# Substitutions in a Minibinder Against a Kinesin Light Chain

The target is a kinesin light chain from Penicillium; the sequence shown may be a single domain of it.

Target sequence: METRKTKFGEDHPDTLTSMANLAFTWKSSGHDAEAISLLRESLTKQKQTLGLSHPTTLSNSETLSEWETKLAR

Starting binder, an 80-residue minibinder: SLEAEIEGIRQLEIEEAIDKLIEIVSGSTSPLYQTLKRLLEKMKKMPLSEEEKKNIRNAIIDVLLAVVRAEAEAEAAANN

Co-folded model of the target and the binder:
Amino acid sequence: METRKTKFGEDHPDTLTSMANLAFTWKSSGHDAEAISLLRESLTKQKQTLGLSHPTTLSNSETLSEWETKLAR
Amino acid sequence: SLEAEIEGIRQLEIEEAIDKLIEIVSGSTSPLYQTLKRLLEKMKKMPLSEEEKKNIRNAIIDVLLAVVRAEAEAEAAANN
Repeated sequence: METRKTKFGEDHPDTLTSMANLAFTWKSSGHDAEAISLLRESLTKQKQTLGLSHPTTLSNSETLSEWETKLAR
Repeated sequence: SLEAEIEGIRQLEIEEAIDKLIEIVSGSTSPLYQTLKRLLEKMKKMPLSEEEKKNIRNAIIDVLLAVVRAEAEAEAAANN
């Protein structure tokens, strides 16, 4: 099944990778809430597109957990 | 050509580049484009270093290029 037929370009693997990179860049500028929102949205789609065991999905999931823990403090 | 237009933004000065990117993302109601618009507007008001501005600009350009390229691929597939 072609993902292009069912989803807009925002779901493409290259887009999801770029979104995560933007989240990391934004986090370094001190805007945690926006960075967390971006990474969470990208991660949700990465799980659907790449799968739970994909290295990118695992890495971003770990990072998101770290960011959310920091924000709660 | 939209892809080429976005690539050209790398050559613009930062303030000009931000305004151009805002124009591009304002044409869509998608959650991603709205998020990018908010980030771009915040960049105009933030005391960001030159390095931070450059890094964020490049990251936003990369997101837009990926979306536009994927949209073009989806449109071509729908027409086939």

Every structure and every outcome below is computed: each is a model's reading of the interface, not a laboratory measurement.

## Leu32→Ala

In comparison to the reference, here the starting design, the candidate carrying Leu32→Ala showed essentially no change in predicted affinity for the target. The reference therefore stayed as it was. Position 32 lies in the binder's helix 3, where Leu32 had rested against target residues Glu10 and Met19. Ala32 kept the contact with Glu10 and added a hydrogen bond to it from its own backbone, but Met19 was left uncovered. Nearby, binder Ser30 lost its hydrogen bond to Glu10, while binder Pro31 moved into contact with that same residue. The new backbone bond may have roughly offset the smaller nonpolar surface.

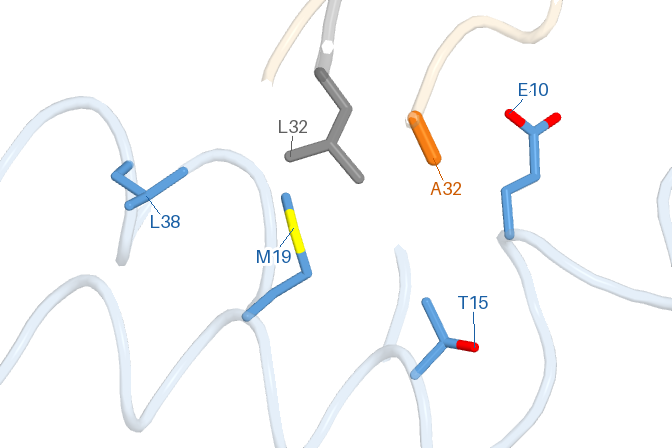
Close-up of Leu32→Ala, with the old side chain in gray, the new one in orange, and target residues Glu10, Thr15, Met19 and Leu38 in blue. Throughout, dashed lines are the polar contacts of just the one model drawn; the text follows the consensus of the predictions, so the two can differ.

## Ile56→Thr/Ala59→Val

Ile56→Thr/Ala59→Val, applied to this binder, was predicted to yield a far looser binder of the target, and the reference was kept. Both positions are in helix 4. In the reference, Ile56 lay against target Trp26 and Ala59 against target Leu22. For the candidate, the model did not settle on a placement that could be trusted, so the new contacts cannot be read. One possible reason is that threonine, more polar than isoleucine, suits the nonpolar surroundings of Trp26 poorly. The added bulk of valine could matter as well, and the pair does not separate the two effects.

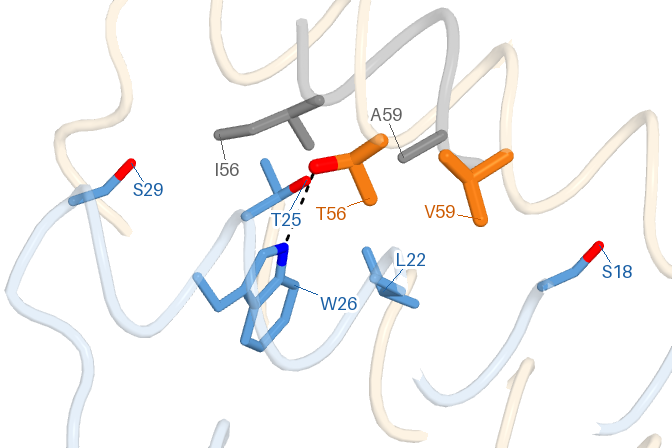
Close-up of Ile56→Thr and Ala59→Val, with target residues Ser18, Leu22, Thr25, Trp26 and Ser29.

## Ala77→Glu

With Ala77→Glu made, binding of this binder to the target was predicted to be about the same, and the reference did not change. Position 77 is near the end of helix 4. Neither the original alanine nor the new glutamate held a steady contact with the target. A charge added where the binder does not reach its partner would be expected to matter little, which fits the result.

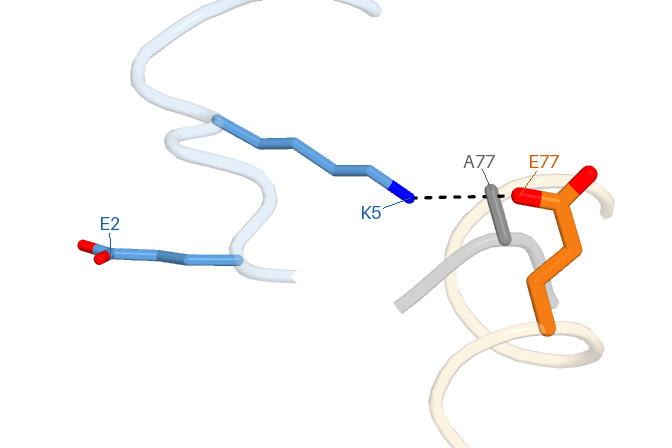
Close-up of Ala77→Glu, with target residues Glu2 and Lys5.

## Leu39→Gln

In comparison to the reference, the candidate carrying Leu39→Gln showed a plain gain in predicted affinity for the target, and it became the new reference. Leu39, in helix 3, had touched target residues Leu22, Trp26, Glu34 and Leu38. Gln39 touched only Trp26, but also formed a hydrogen bond with it. Elsewhere, binder Thr35 gained a hydrogen bond to target Glu41, and binder Met46 came into contact with target Glu34. The count of neighbors at position 39 fell, yet the prediction improved. A polar side chain may suit this spot because it can hydrogen bond while still covering part of the tryptophan.

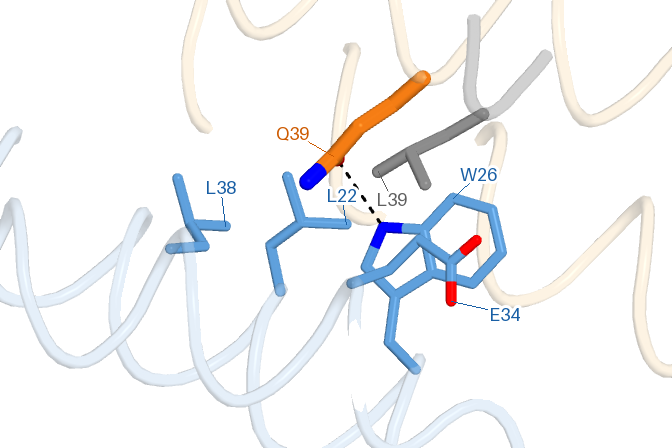
Close-up of Leu39→Gln, with target residues Leu22, Trp26, Glu34 and Leu38.

## Met46→Lys/Glu71→Met

Met46→Lys/Glu71→Met, applied to this binder, was predicted to yield a tighter binder of the target, a plain improvement, and the candidate was adopted as the reference. Met46, in a loop, had contacted target residues Trp26, His31 and Glu34. Lys46 instead formed a salt bridge with Glu34 and a hydrogen bond to His31. In helix 4, Glu71 had sat beside target Phe8 and Gly9; Met71 kept only Phe8.

Other contacts moved too. Binder Ser28 reached Phe8, Ser30 came to rest on Glu10, and Leu32 exchanged Glu10 for Glu41. The hydrogen bonds made by Thr35 to Glu41 and by Gln39 to Trp26 were lost. The pairing of a positive lysine with a negative glutamate is a plausible source of the gain, but the two substitutions came together and their shares are unknown.

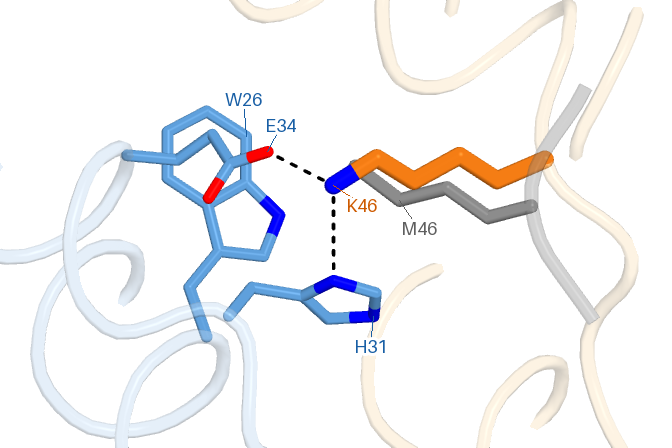
Close-up of Met46→Lys, with target residues Trp26, His31 and Glu34.

## Gln39→Leu/Ile56→Leu

With Gln39→Leu/Ile56→Leu made, binding of this binder to the target was predicted to be badly compromised, and the reference was retained. The first substitution restored the starting residue at position 39. Leu39 regained target Leu22 while keeping Trp26 and Glu34, and Leu56 added target Thr25 to its contact with Trp26. Counted locally, nothing was lost.

The binder as a whole, however, shifted its predicted pose. Ser28 left Phe8, Leu32 went back from Glu41 to Glu10, and Ser30 changed from resting on Glu10 to hydrogen bonding with it. The return of a nonpolar side chain at position 39 may have contributed, in line with the earlier gain from glutamine, but the change at 56 cannot be excluded.

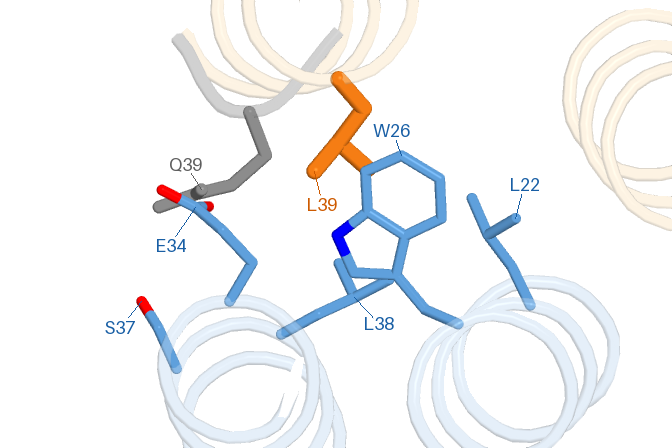
Close-up of Gln39→Leu, with target residues Leu22, Trp26, Glu34, Ser37 and Leu38.

## Val67→Ile/Glu73→Asp

In comparison to the reference, the candidate carrying Val67→Ile/Glu73→Asp showed about the same predicted affinity for the target, so nothing was carried forward. Both positions are in helix 4. Val67 only grazed target residues Phe8 and Thr15, and Ile67 did likewise. Glu73 had hydrogen bonded with target His12; Asp73 held no steady contact, and binder Ala70 lost its contact with target Gly9. Aspartate carries the same charge on a shorter side chain, which may be why the bond was lost. That bond seems to have contributed little to the prediction.

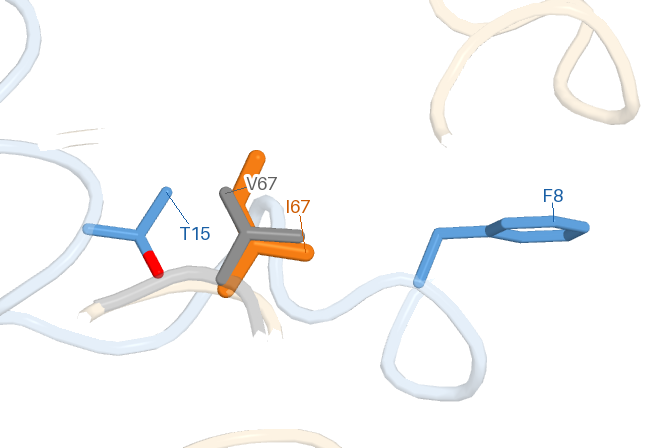
Close-up of Val67→Ile, made here alongside Glu73→Asp, with target residues Phe8 and Thr15.

## Val67→Ile

Val67→Ile alone, applied to this binder, was predicted to yield a binder of the target about equivalent to the reference, which stayed in place. The isoleucine skimmed Phe8 and Thr15 on the target just as the valine had. The two side chains are both nonpolar and differ little in size, so a position with such light contact would be expected to tolerate the exchange.

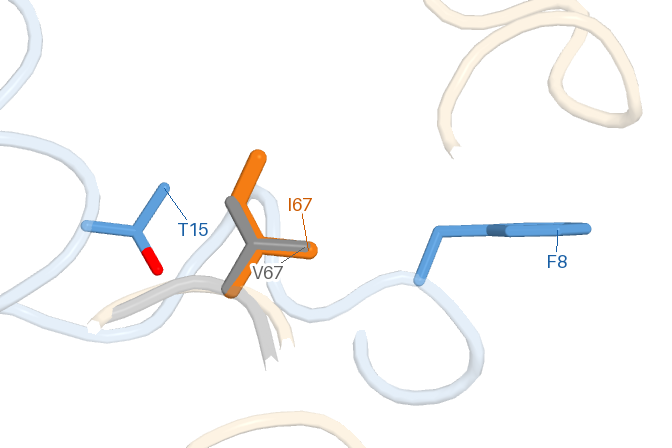
Close-up of Val67→Ile on its own, with target residues Phe8 and Thr15.

## Gln39→Asn/Met43→Ile

With Gln39→Asn/Met43→Ile made, binding of this binder to the target was predicted to be plainly improved, and the candidate became the reference. Both residues are in helix 3. Gln39 had rested against target Trp26 and Glu34. Asn39 kept both contacts and added two hydrogen bonds, one to the backbone of Glu34 and one to Ser37. At position 43, methionine and isoleucine touched the same target residues, Trp26 and His31. The new hydrogen bonds are the clearest visible difference and may account for much of the gain, though Ile43 was not tested apart from Asn39.

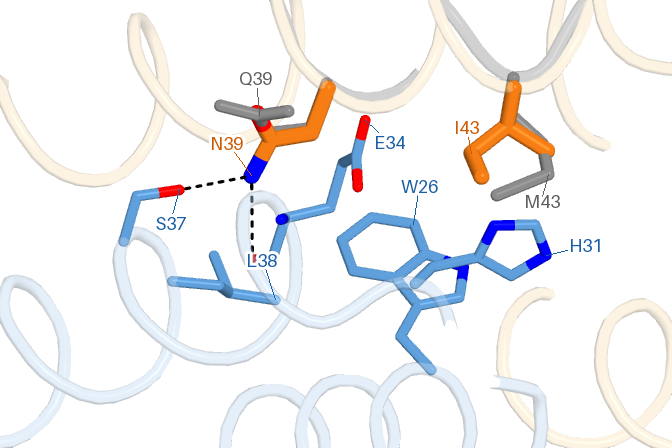
Close-up of Gln39→Asn and Met43→Ile, with target residues Trp26, His31, Glu34, Ser37 and Leu38.

## Ser28→Asn/Val63→Leu

In comparison to the reference, the candidate carrying Ser28→Asn/Val63→Leu showed a large loss of predicted affinity for the target, and the reference was unchanged. In the loop before helix 3, Ser28 had touched target Phe8; Asn28 held no steady contact. In helix 4, Val63 had lain against target Ser18, Met19 and Leu22. Leu63 kept the first two but exchanged Leu22 for Thr15.

The predicted pose shifted, and binder Tyr33 lost its hydrogen bond to the backbone of Phe8, while Asn39 gained one to Trp26. The larger leucine may have fitted poorly at position 63, but the change at 28 could be equally responsible.

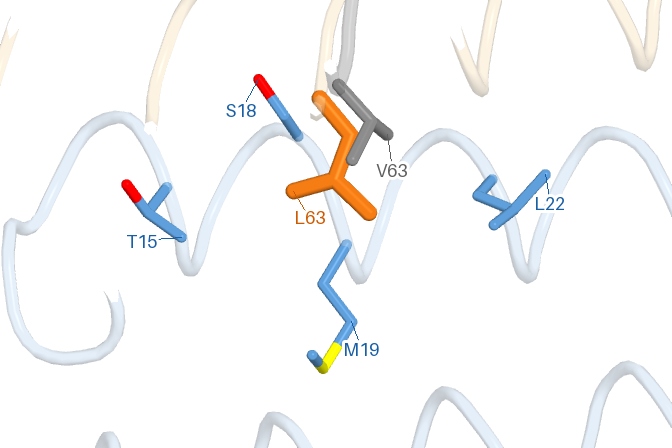
Close-up of Val63→Leu, with target residues Thr15, Ser18, Met19 and Leu22.

## Glu52→Leu/Ile56→Ala

Glu52→Leu/Ile56→Ala, applied to this binder, was predicted to yield a far looser binder of the target, and the reference was kept. At the start of helix 4, Leu52 touched target Ser29 just as Glu52 had. Ile56 had covered Trp26; Ala56 only skimmed Leu22 and Thr25. The pose shifted again, with Ser28 leaving Phe8 and Leu32 moving from Glu41 to Glu10. Alanine's small side chain probably left the large tryptophan less well covered, although the change at 52 may also have played a part.

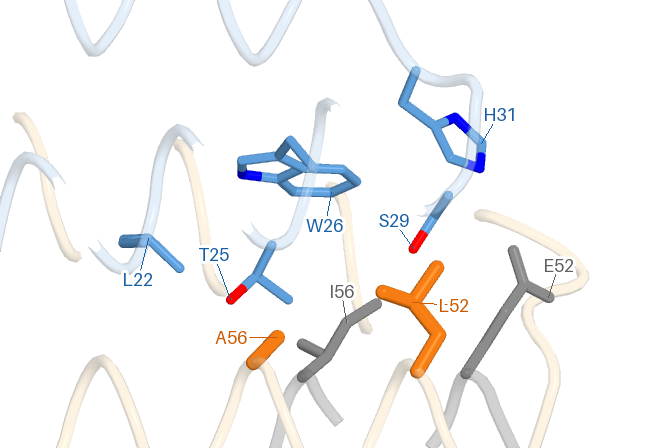
Close-up of Glu52→Leu and Ile56→Ala, with target residues Leu22, Thr25, Trp26, Ser29 and His31.

## Ile43→Pro

With Ile43→Pro made, binding of this binder to the target was predicted to be plainly compromised, and the reference stood. Ile43 had lain against target Trp26 and His31, whereas Pro43 held no steady contact. The pose shifted, and neighboring binder Lys44 touched Trp26 instead. Proline tends to disrupt helices, and position 43 is inside helix 3, so a disturbed helix is a likely cause.

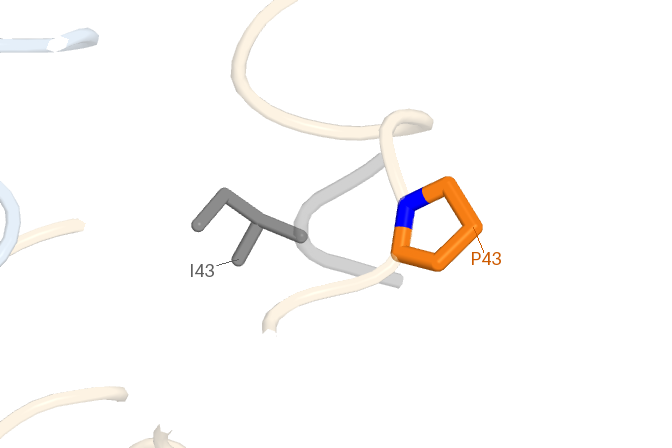
Close-up of Ile43→Pro, the old binder laid onto the new pose, with no target residue close enough to be drawn.

## Ser28→His/Val63→Tyr

In comparison to the reference, the candidate carrying Ser28→His/Val63→Tyr showed a large loss of predicted affinity for the target, and it was not adopted. Ser28 had been in contact with Phe8, and Val63 with Ser18, Met19 and Leu22. No reliable placement emerged for the candidate, so its contacts offer no explanation. Tyrosine is much bulkier than valine and may not fit where Val63 did, but histidine at 28 was changed at the same time.

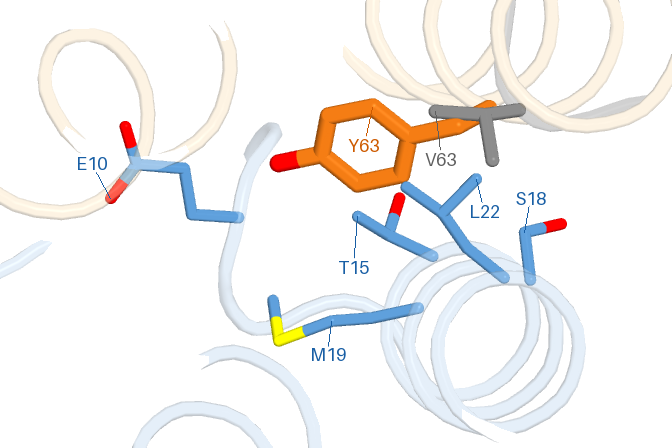
Close-up of Val63→Tyr, with target residues Glu10, Thr15, Ser18, Met19 and Leu22.

## Glu52→Gly

Glu52→Gly, applied to this binder, was predicted to yield a looser binder of the target, a plain loss, and the reference was retained. Glu52 had rested on target Ser29, which Gly52 merely grazed. The pose shifted as well: Ser28 lost Phe8, and Leu32 exchanged Glu41 for Glu10. Glycine has no side chain to offer Ser29, which may explain part of the loss.

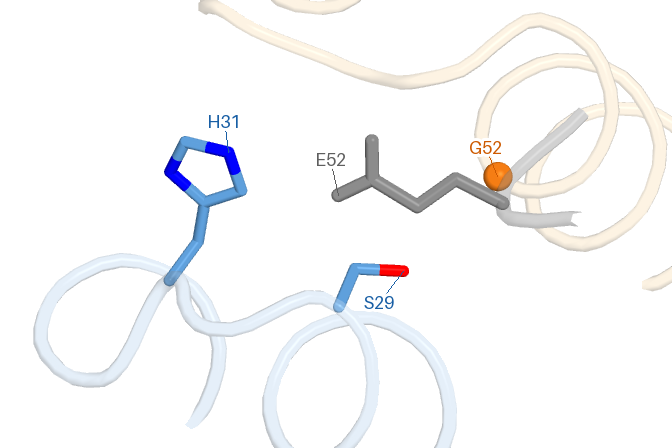
Close-up of Glu52→Gly, with target residues Ser29 and His31.

## Leu32→Gln/Tyr33→Leu

With Leu32→Gln/Tyr33→Leu made, binding of this binder to the target was predicted to be severely compromised, and the reference did not change. Leu32 had touched target Met19, Glu41 and Ser42. Gln32 kept the first two and added a hydrogen bond to the backbone of Glu10. Tyr33 had made hydrogen bonds to the backbone of Phe8 and Glu10 while also lying against Phe8, Glu10, Thr15 and Met19. Leu33 touched only Phe8 and Glu10. Leucine has no hydroxyl group and cannot replace those hydrogen bonds, which is a likely part of the loss.

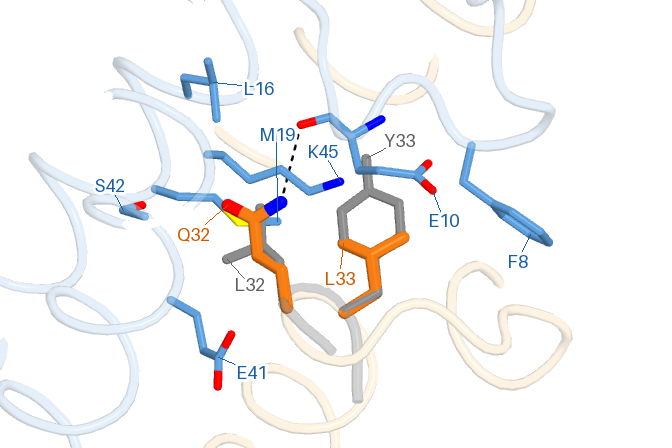
Close-up of Leu32→Gln and Tyr33→Leu, with target residues Phe8, Glu10, Leu16, Met19, Glu41, Ser42 and Lys45.

## Glu52→Ala/Glu73→Arg

In comparison to the reference, the candidate carrying Glu52→Ala/Glu73→Arg showed a plain loss of predicted affinity for the target, and the reference was kept. Ala52 only grazed Ser29. Arg73 gave up the hydrogen bond to target His12 but formed a salt bridge with target Asp14. The pose shifted much as it had with glycine at position 52. The new charge pair apparently did not compensate for what was lost, though the two substitutions cannot be judged separately.

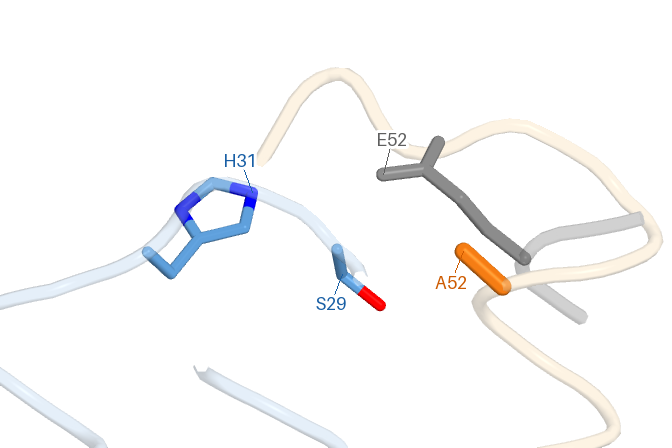
Close-up of Glu52→Ala, with target residues Ser29 and His31.

## The Best Design

The best design overall was the reference established with Gln39→Asn/Met43→Ile. Relative to the starting binder it carries Leu39→Asn, Met43→Ile, Met46→Lys and Glu71→Met. Its predicted affinity was far better than the starting design's, and its modelled interface was confident.

Sequence of the best design: SLEAEIEGIRQLEIEEAIDKLIEIVSGSTSPLYQTLKRNLEKIKKKPLSEEEKKNIRNAIIDVLLAVVRAMAEAEAAANN

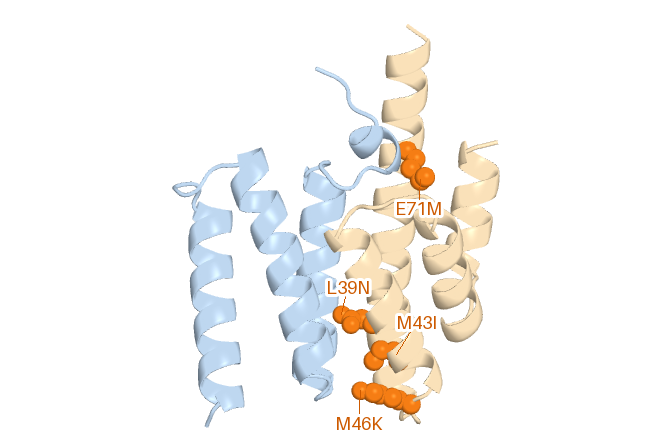
The whole final complex, with the target in pale blue, the binder in pale orange, and the side chains that differ from the start as orange spheres.

## What This Target Wants from a Binder

The predictions favor a binder that covers target Trp26 with nonpolar side chains from two helices: Leu40 and Ile43 from helix 3, and Ile56 from helix 4. Every replacement tried at 56 accompanied a large predicted loss, though always with a second substitution. At 43, proline is best avoided.

Beside that patch, position 39 favored a polar side chain. Glutamine alone improved on leucine, and asparagine, with its hydrogen bonds to Glu34 and Ser37, accompanied a further gain. Target Glu34 also offers a negative charge that Lys46 can pair with, although that lysine arrived together with Met71, which rests on Phe8.

Along helix 4, Ala59, Ile60 and Val63 face target Leu22, with Val63 also reaching Ser18 and Met19. Small or medium nonpolar side chains appear to suit this strip. Leucine and tyrosine at 63 both coincided with large losses, but each came with a change at Ser28, so either position may be the sensitive one. Tyr33 deserves to be kept for its hydrogen bonds to the target's backbone, with the caution that it was tested only alongside a change at 32. Glu52 also appears worth keeping: glycine alone was worse, and alanine and leucine fared no better in combination.

Positions 67 and 77 tolerated the changes tried, so they offer little leverage. The broader lesson is that a new contact is not a gain in itself. Several candidates acquired hydrogen bonds, and one a salt bridge, yet were still predicted to bind less well, often when the whole pose had shifted.